# A nanobody against the SH2 domain of Ras GTPase-activating protein 1

A surface that mixes charged, polar and hydrophobic side chains poses a problem of balance: a binder must cover the nonpolar parts without leaving nearby charges stripped of water and unpaired. Such a site lies on the SH2 domain of bovine Ras GTPase-activating protein 1, the target here.

Target sequence: WFHGKISKQEAYNLLMTVGQACSFLVRPSDNTPGDYSLYFRTSENIQRFKICPTPNNQFMMGGRYYNSIGDIIDHYRKEQIVEGYYLKEPV

Starting nanobody sequence: QLQLVESGGGLVQAGGSMRLSCAASGSISGYVMGWHRQAPGKQRELVAAIEDTITAYDDSVKGRFTISRDNTKNTVYLQMNSLKVEDTAVYYCARSKNAGYFTFDYWGQGTQVTVSS

Predicted complex (target, then binder):
Amino acid sequence: WFHGKISKQEAYNLLMTVGQACSFLVRPSDNTPGDYSLYFRTSENIQRFKICPTPNNQFMMGGRYYNSIGDIIDHYRKEQIVEGYYLKEPV
Amino acid sequence: QLQLVESGGGLVQAGGSMRLSCAASGSISGYVMGWHRQAPGKQRELVAAIEDTITAYDDSVKGRFTISRDNTKNTVYLQMNSLKVEDTAVYYCARSKNAGYFTFDYWGQGTQVTVSS
Repeated sequence: WFHGKISKQEAYNLLMTVGQACSFLVRPSDNTPGDYSLYFRTSENIQRFKICPTPNNQFMMGGRYYNSIGDIIDHYRKEQIVEGYYLKEPV
Repeated sequence: QLQLVESGGGLVQAGGSMRLSCAASGSISGYVMGWHRQAPGKQRELVAAIEDTITAYDDSVKGRFTISRDNTKNTVYLQMNSLKVEDTAVYYCARSKNAGYFTFDYWGQGTQVTVSS
């Protein structure tokens, strides 16, 4: 699910062609060095969630702190990332 | 309030072509525009989207459908080629609430596309 070298265009293409509803990927942010974005496809949308590294070697997403990006993924496989939706298929 | 009005739908034979248009009452520049479809009894699904020069297509239509836009006319198009019976649906134009995100908050009323064998 981690894509260190893809563009925004490539991310959208992967989610739309290889992915399906509840597919996701993570890539570096274009605008903020060190930040990441989780891309999540639903039936109607592709949503993006900012992942911010912290000084304490953690990652913040949605007001919660995690020890790794992998832990963010594991959390949202069990908890709704948006109402009615869970992370399922990495692309 | 932004209004989106689809046109160009109708009946077409399988293998044929059709072009849909979506006229917006306000600016579409800088926003993500999408074409979605809903077949009877199914969820509405994103079929194609465009943000500036970035386009994305659902795998079921890639190579057959082309999304484009004319910002001077505030109009979005969907060129549909090699149509199949399974493309039969109500097609909706949508605009994102915010630039840079594929989250669609503004919707047209839809235009029916029916593909006959």

Numbering runs sequentially along each chain and follows no antibody scheme. On the target, a helix presents K8, Q9, Y12, N13, M16 and T17, strands carry R41, I46, Q47 and R48, and loops supply S43, E44, N45 and Y85.

Each mutant is made from and compared with the best design so far, called the baseline. All structures and binding outcomes are computational estimates, and none has been measured.

## CDR2 and CDR3 along the target's helix and strand

The first mutant combines Y57W in CDR2 with F104Y in CDR3. Binder Y57 only grazes target M16 and T17, while F104 forms a hydrogen bond from its backbone to target N45. The pair is predicted to diminish binding and is dropped. The model cannot place this mutant reliably, so neither larger ring can be singled out as the cause.

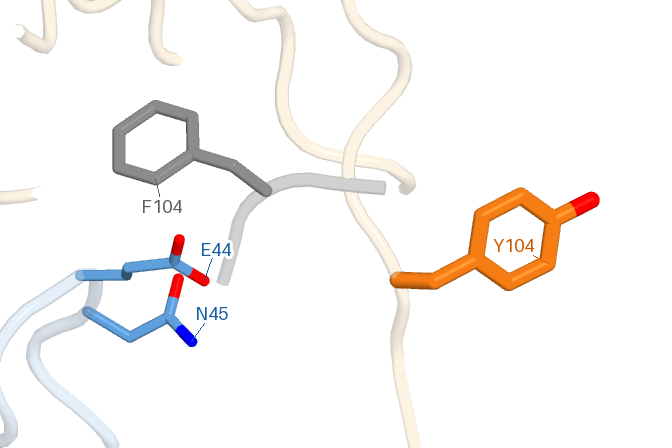
F104Y is laid onto the baseline pose near target E44 and N45, with the old side chain gray, the new one orange and target residues blue. The close-ups each come from a single predicted structure, whose polar contacts are dashed; the text counts only contacts that most of the models share.

A56F puts a phenyl ring on a CDR2 alanine that rests against target M16. The mutant ranks worse, and alanine stays. No dependable structure emerges, but a plausible inference is that the space against the helix is too shallow for a ring.

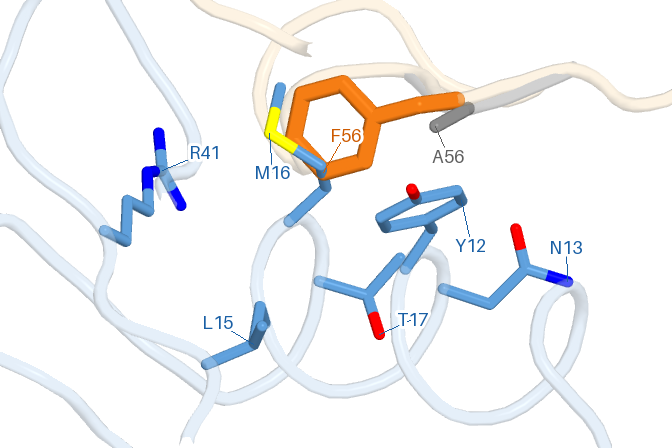
A56F is laid onto the baseline pose among target Y12, N13, L15, M16, T17 and R41.

G100Q gives a polar side chain to a CDR3 glycine that lightly brushes target Y12 and R48. Predicted binding is essentially unchanged, and the baseline stands. The mutant's placement is uncertain, leaving no evidence of a partner for the amide.

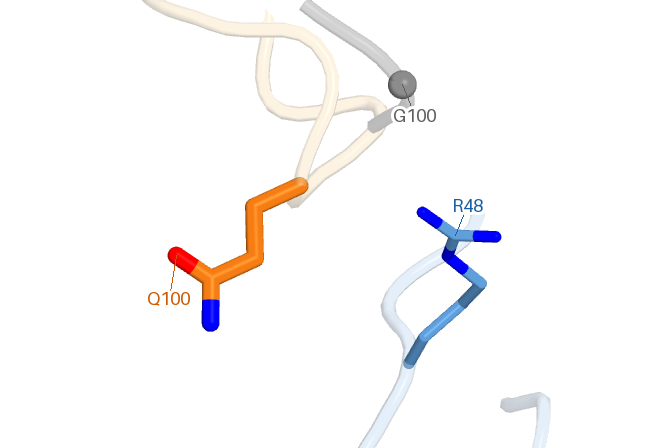
G100Q is laid onto the baseline pose beside target R48.

F102W enlarges a CDR3 ring that lies against target Y12 and I46, at a position whose backbone hydrogen-bonds to that of I46. The mutation is predicted to boost binding greatly, and this mutant becomes the baseline. W102 keeps the same partners and the backbone bond. Elsewhere, binder E51 gains a salt bridge with target K8, while binder Y101 loses its packing against target R48. The broader indole probably covers the hydrophobic patch more fully, and may settle the neighboring loops a little differently.

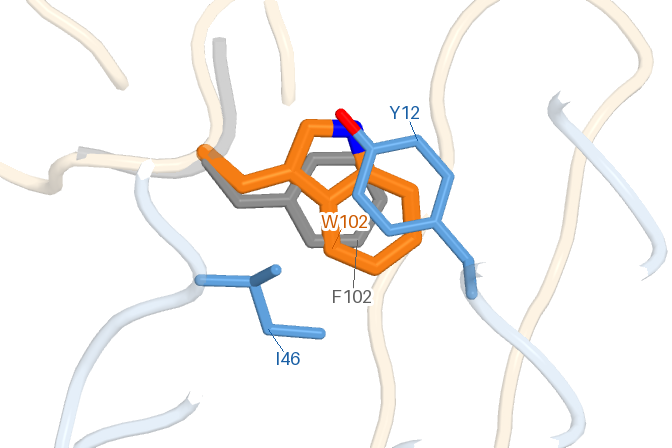
F102W is shown with target Y12 and I46.

The next mutant carries I54S and W102V. Binder I54, in CDR2, leans on target K8 and Q9, and W102 covers target Y12 and I46. By the model, the mutant is far less likely to bind, and it is set aside without a reliable structure. Both mutations remove nonpolar surface, which likely matters, although their shares cannot be separated.

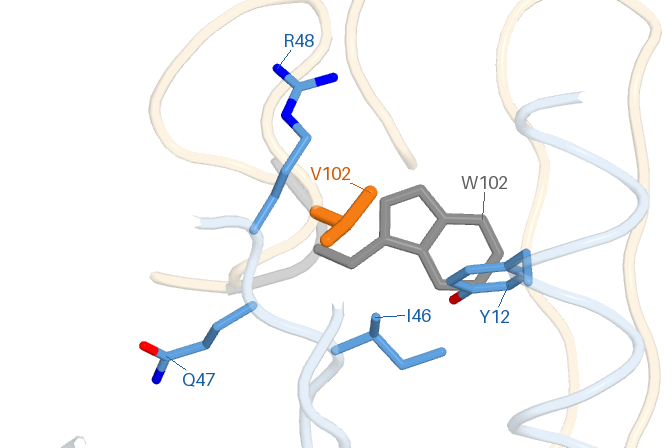
W102V is shown with target Y12, I46, Q47 and R48.

A56V and W102F alter neighbors of target Y12: binder A56 now touches it along with M16, and W102 touches it along with I46. The combination is computed to be strongly unfavorable and is not kept. V56 and F102 retain those contacts, binder I54 reaches target Y12, and binder K62 loses target T17. Given the effect of F102W alone, losing the indole is a likely cause, and the role of valine remains unresolved.

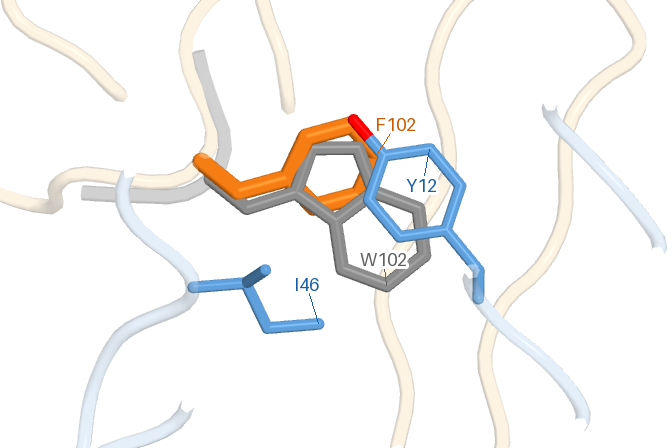
W102F is shown against target Y12 and I46.

## The loop residues around target K8 and R48

A99E introduces an acid at a CDR3 position with no lasting contact to the target. The mutant ranks about level with the baseline and is not adopted. E99 also finds no partner, so its charge presumably stays in water.

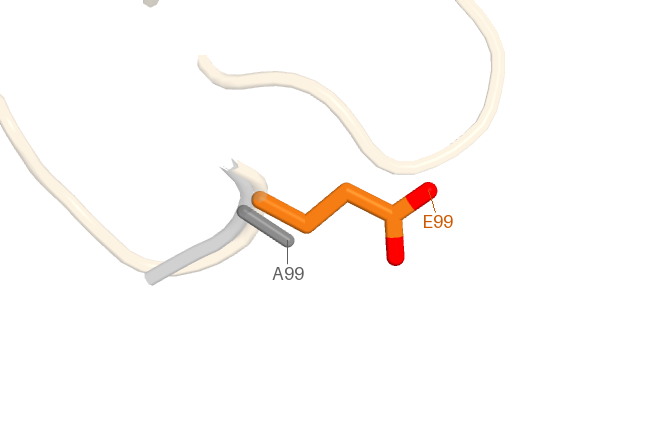
A99E is shown with no target residue close enough to draw.

G100K replaces the CDR3 glycine, whose backbone in this baseline hydrogen-bonds to target R48. This mutant is predicted to bind far more weakly, so glycine remains. The backbone bond survives, binder Y101 regains its packing against R48, and binder K62 loses target T17. These shifts do not readily explain so large an effect. Repulsion from target K8 and R48 is a reasonable inference, since uncharged glutamine makes little difference here, albeit on the earlier baseline.

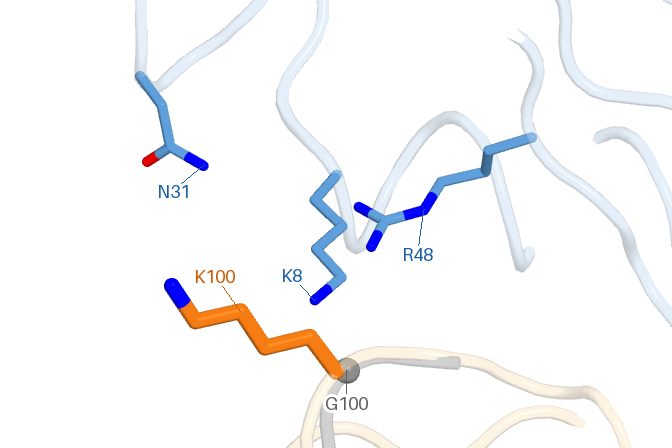
G100K is shown with target K8, N31 and R48.

T53P changes a CDR2 threonine that makes no consistent contact with the target. The computed effect is neutral, and threonine is retained. Proline likewise stays clear of the target, and the loop appears to tolerate its restricted backbone.

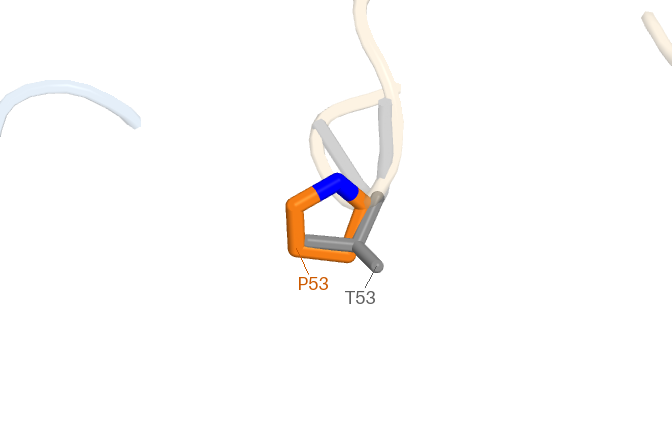
T53P is shown with no target residue within drawing range.

I54L and Y101E come together in the next mutant. Binder I54 lies against target K8 and Q9, whereas Y101 only skims target R48. The pair is computed to be favorable, and both mutations join W102 in the baseline. L54 keeps K8 and Q9 and extends to target Y12, while E101 has no persistent partner. Leucine branches farther from the backbone and may fit the helix better, and glutamate may complement the nearby positive charges at a distance. Neither is tested alone, so the credit cannot be assigned.

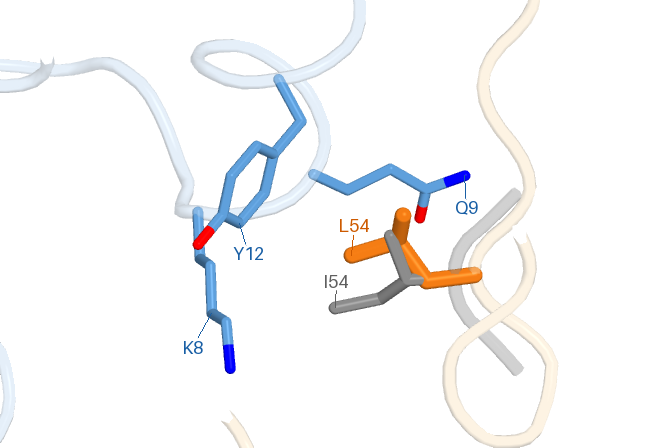
I54L is shown with target K8, Q9 and Y12.

L54K is paired with A99E. Binder L54 spans target K8, Q9 and Y12, and A99 sits off the interface. The mutant ranks worse and is discarded. K54 holds only Q9, and E99 remains unpaired. Because A99E alone is neutral on the previous baseline, lysine is the likelier cause: it gives up packing and brings a positive charge near K8.

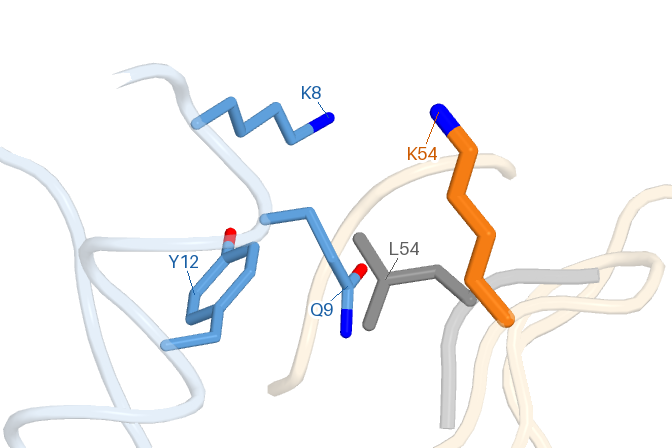
L54K is shown beside target K8, Q9 and Y12.

T53D and N98E add acids to CDR2 and CDR3, where neither original residue engages the target steadily. Predicted binding hardly moves, and the baseline is kept. Neither acid gains a contact, which suggests that extra negative charge is not useful in itself.

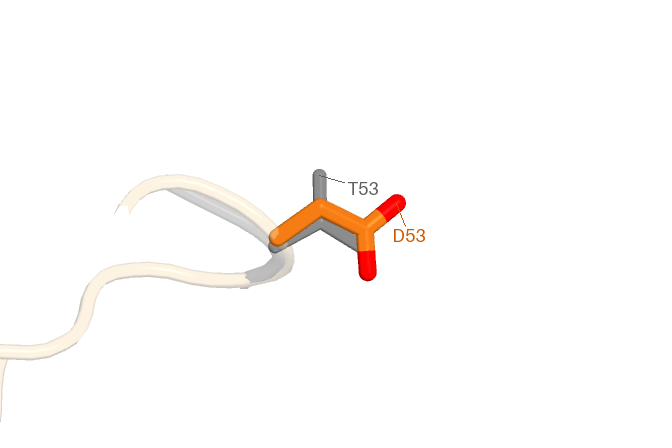
T53D is shown with no target residue near enough to include.

Another mutant combines E51D with T53D in CDR2. Binder E51 forms the salt bridge with target K8, and T53 has no regular partner. By the model, this mutant is about as likely to bind as the baseline, which stays. Neither aspartate holds a contact, D51 presumably being too short to reach the lysine. The bridge therefore seems dispensable, as ion pairs exposed to water often are.

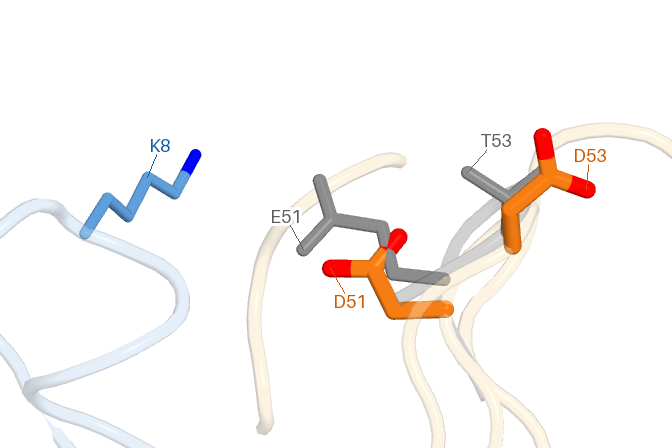
E51D and T53D are shown with target K8.

## The surface from target R41 to Y12 and I46

T55N and D58W both fall in CDR2. Binder T55 makes glancing contact with target N13, and D58 forms a salt bridge with target R41. Together they are predicted to diminish binding sharply, and both are dropped. The model finds no trustworthy arrangement for the complex. Replacing the arginine's partner with a bulky indole is the more obvious chemical explanation, but T55N may contribute.

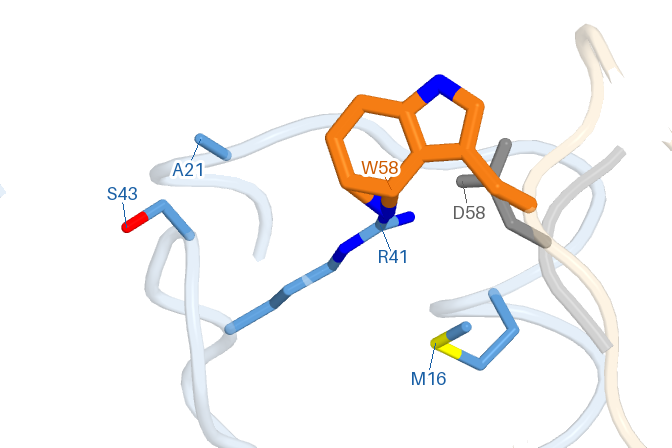
D58W is shown among target M16, A21, R41 and S43.

A99E is now made alone on the current baseline, where the alanine still lacks a stable target contact. Its ranking is practically unchanged, and it is not carried forward. The glutamate again engages nothing, consistent with a position that faces solvent.

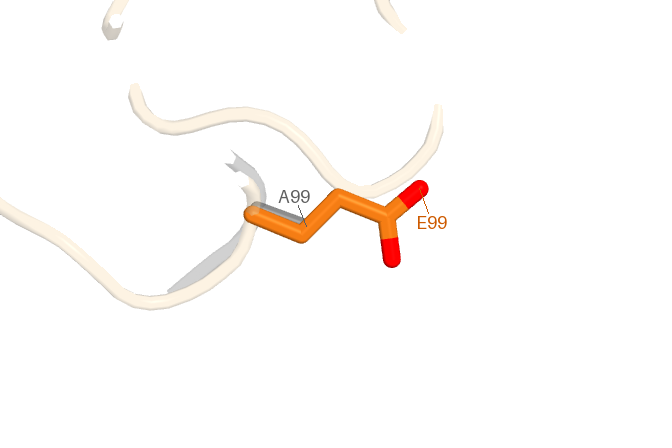
A99E is shown without target residues, as none lies close enough.

T55P and W102Y change the binder threonine that grazes target N13 and the tryptophan that covers target Y12 and I46. The pair is computed to be roughly neutral, leaving the baseline in place. P55 lightly meets target Q9 and N13, and Y102 preserves the packing and the backbone bond. Binder L54 loses Y12, and binder G100 loses its bond to target R48. Tyrosine may substitute for tryptophan because it too extends beyond a plain phenyl ring and carries a polar group, though compensation by proline cannot be excluded.

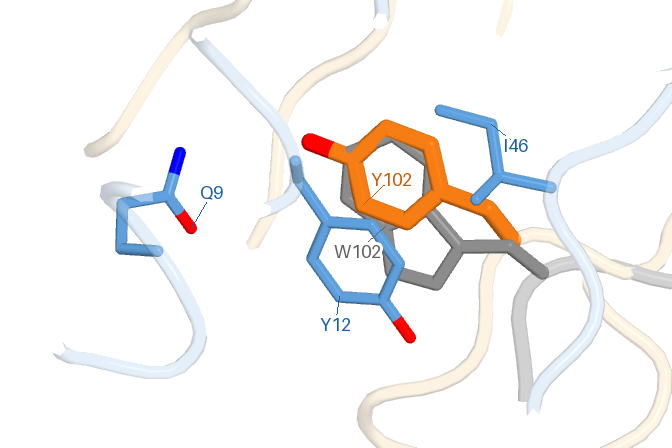
W102Y is shown with target Q9, Y12 and I46.

L54I and W102F restore starting residues while leaving E101 in place. Binder L54 contacts target K8, Q9 and Y12, and W102 contacts target Y12 and I46. The mutant is predicted to bind much more weakly and is rejected. I54 touches Q9 and Y12 but not K8, while F102 keeps the partners of tryptophan. The result fits the earlier preference for the indole, suggesting that the extent of coverage matters even when the partners are the same, though isoleucine may add to the loss.

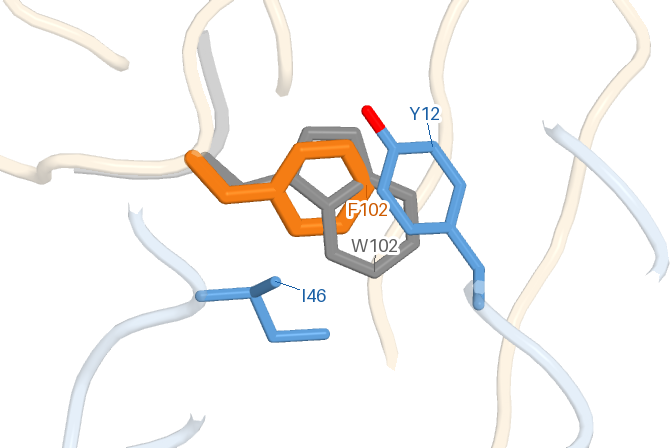
W102F is shown next to target Y12 and I46.

## The interface as a whole

The best design carries I54L, Y101E and F102W. It ranks far better than the starting nanobody, and its interface is predicted with moderate confidence.

Final sequence: QLQLVESGGGLVQAGGSMRLSCAASGSISGYVMGWHRQAPGKQRELVAAIEDTLTAYDDSVKGRFTISRDNTKNTVYLQMNSLKVEDTAVYYCARSKNAGEWTFDYWGQGTQVTVSS

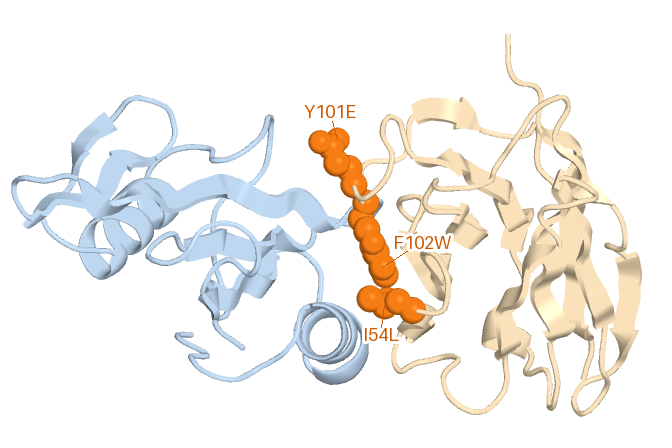
The final complex is shown with the target pale blue, the binder pale orange and the side chains that differ from the start as orange spheres.

Much of the modelled interface belongs to the binder's framework, which no mutant tests. Binder H36, R44, L46 and W107 surround target E44, with R44 supplying a salt bridge. Binder Q43, R44 and L46 engage target S43, and binder D59 and K62 rest against target T17. In CDR3, the backbones of G100, W102 and F104 hydrogen-bond to target R48, I46 and N45, respectively.

The predictions most clearly favor a large aromatic side chain at binder position 102, over target Y12 and I46. Tryptophan is best supported, tyrosine may serve, and phenylalanine ranks well behind. Along the target helix, they favor a small residue at binder position 56 and, on the evidence of paired mutations, leucine at 54 together with glutamate at 101. Keeping binder D58 opposite target R41 also appears favorable, whereas binder positions 51, 53, 98 and 99 tolerate the substitutions tried without gain. The predictions disfavor a bulky ring at 56 and lysine at 100 and, less certainly, serine or lysine at 54, tryptophan at 58, valine at 102, and the combination of Y57W with F104Y.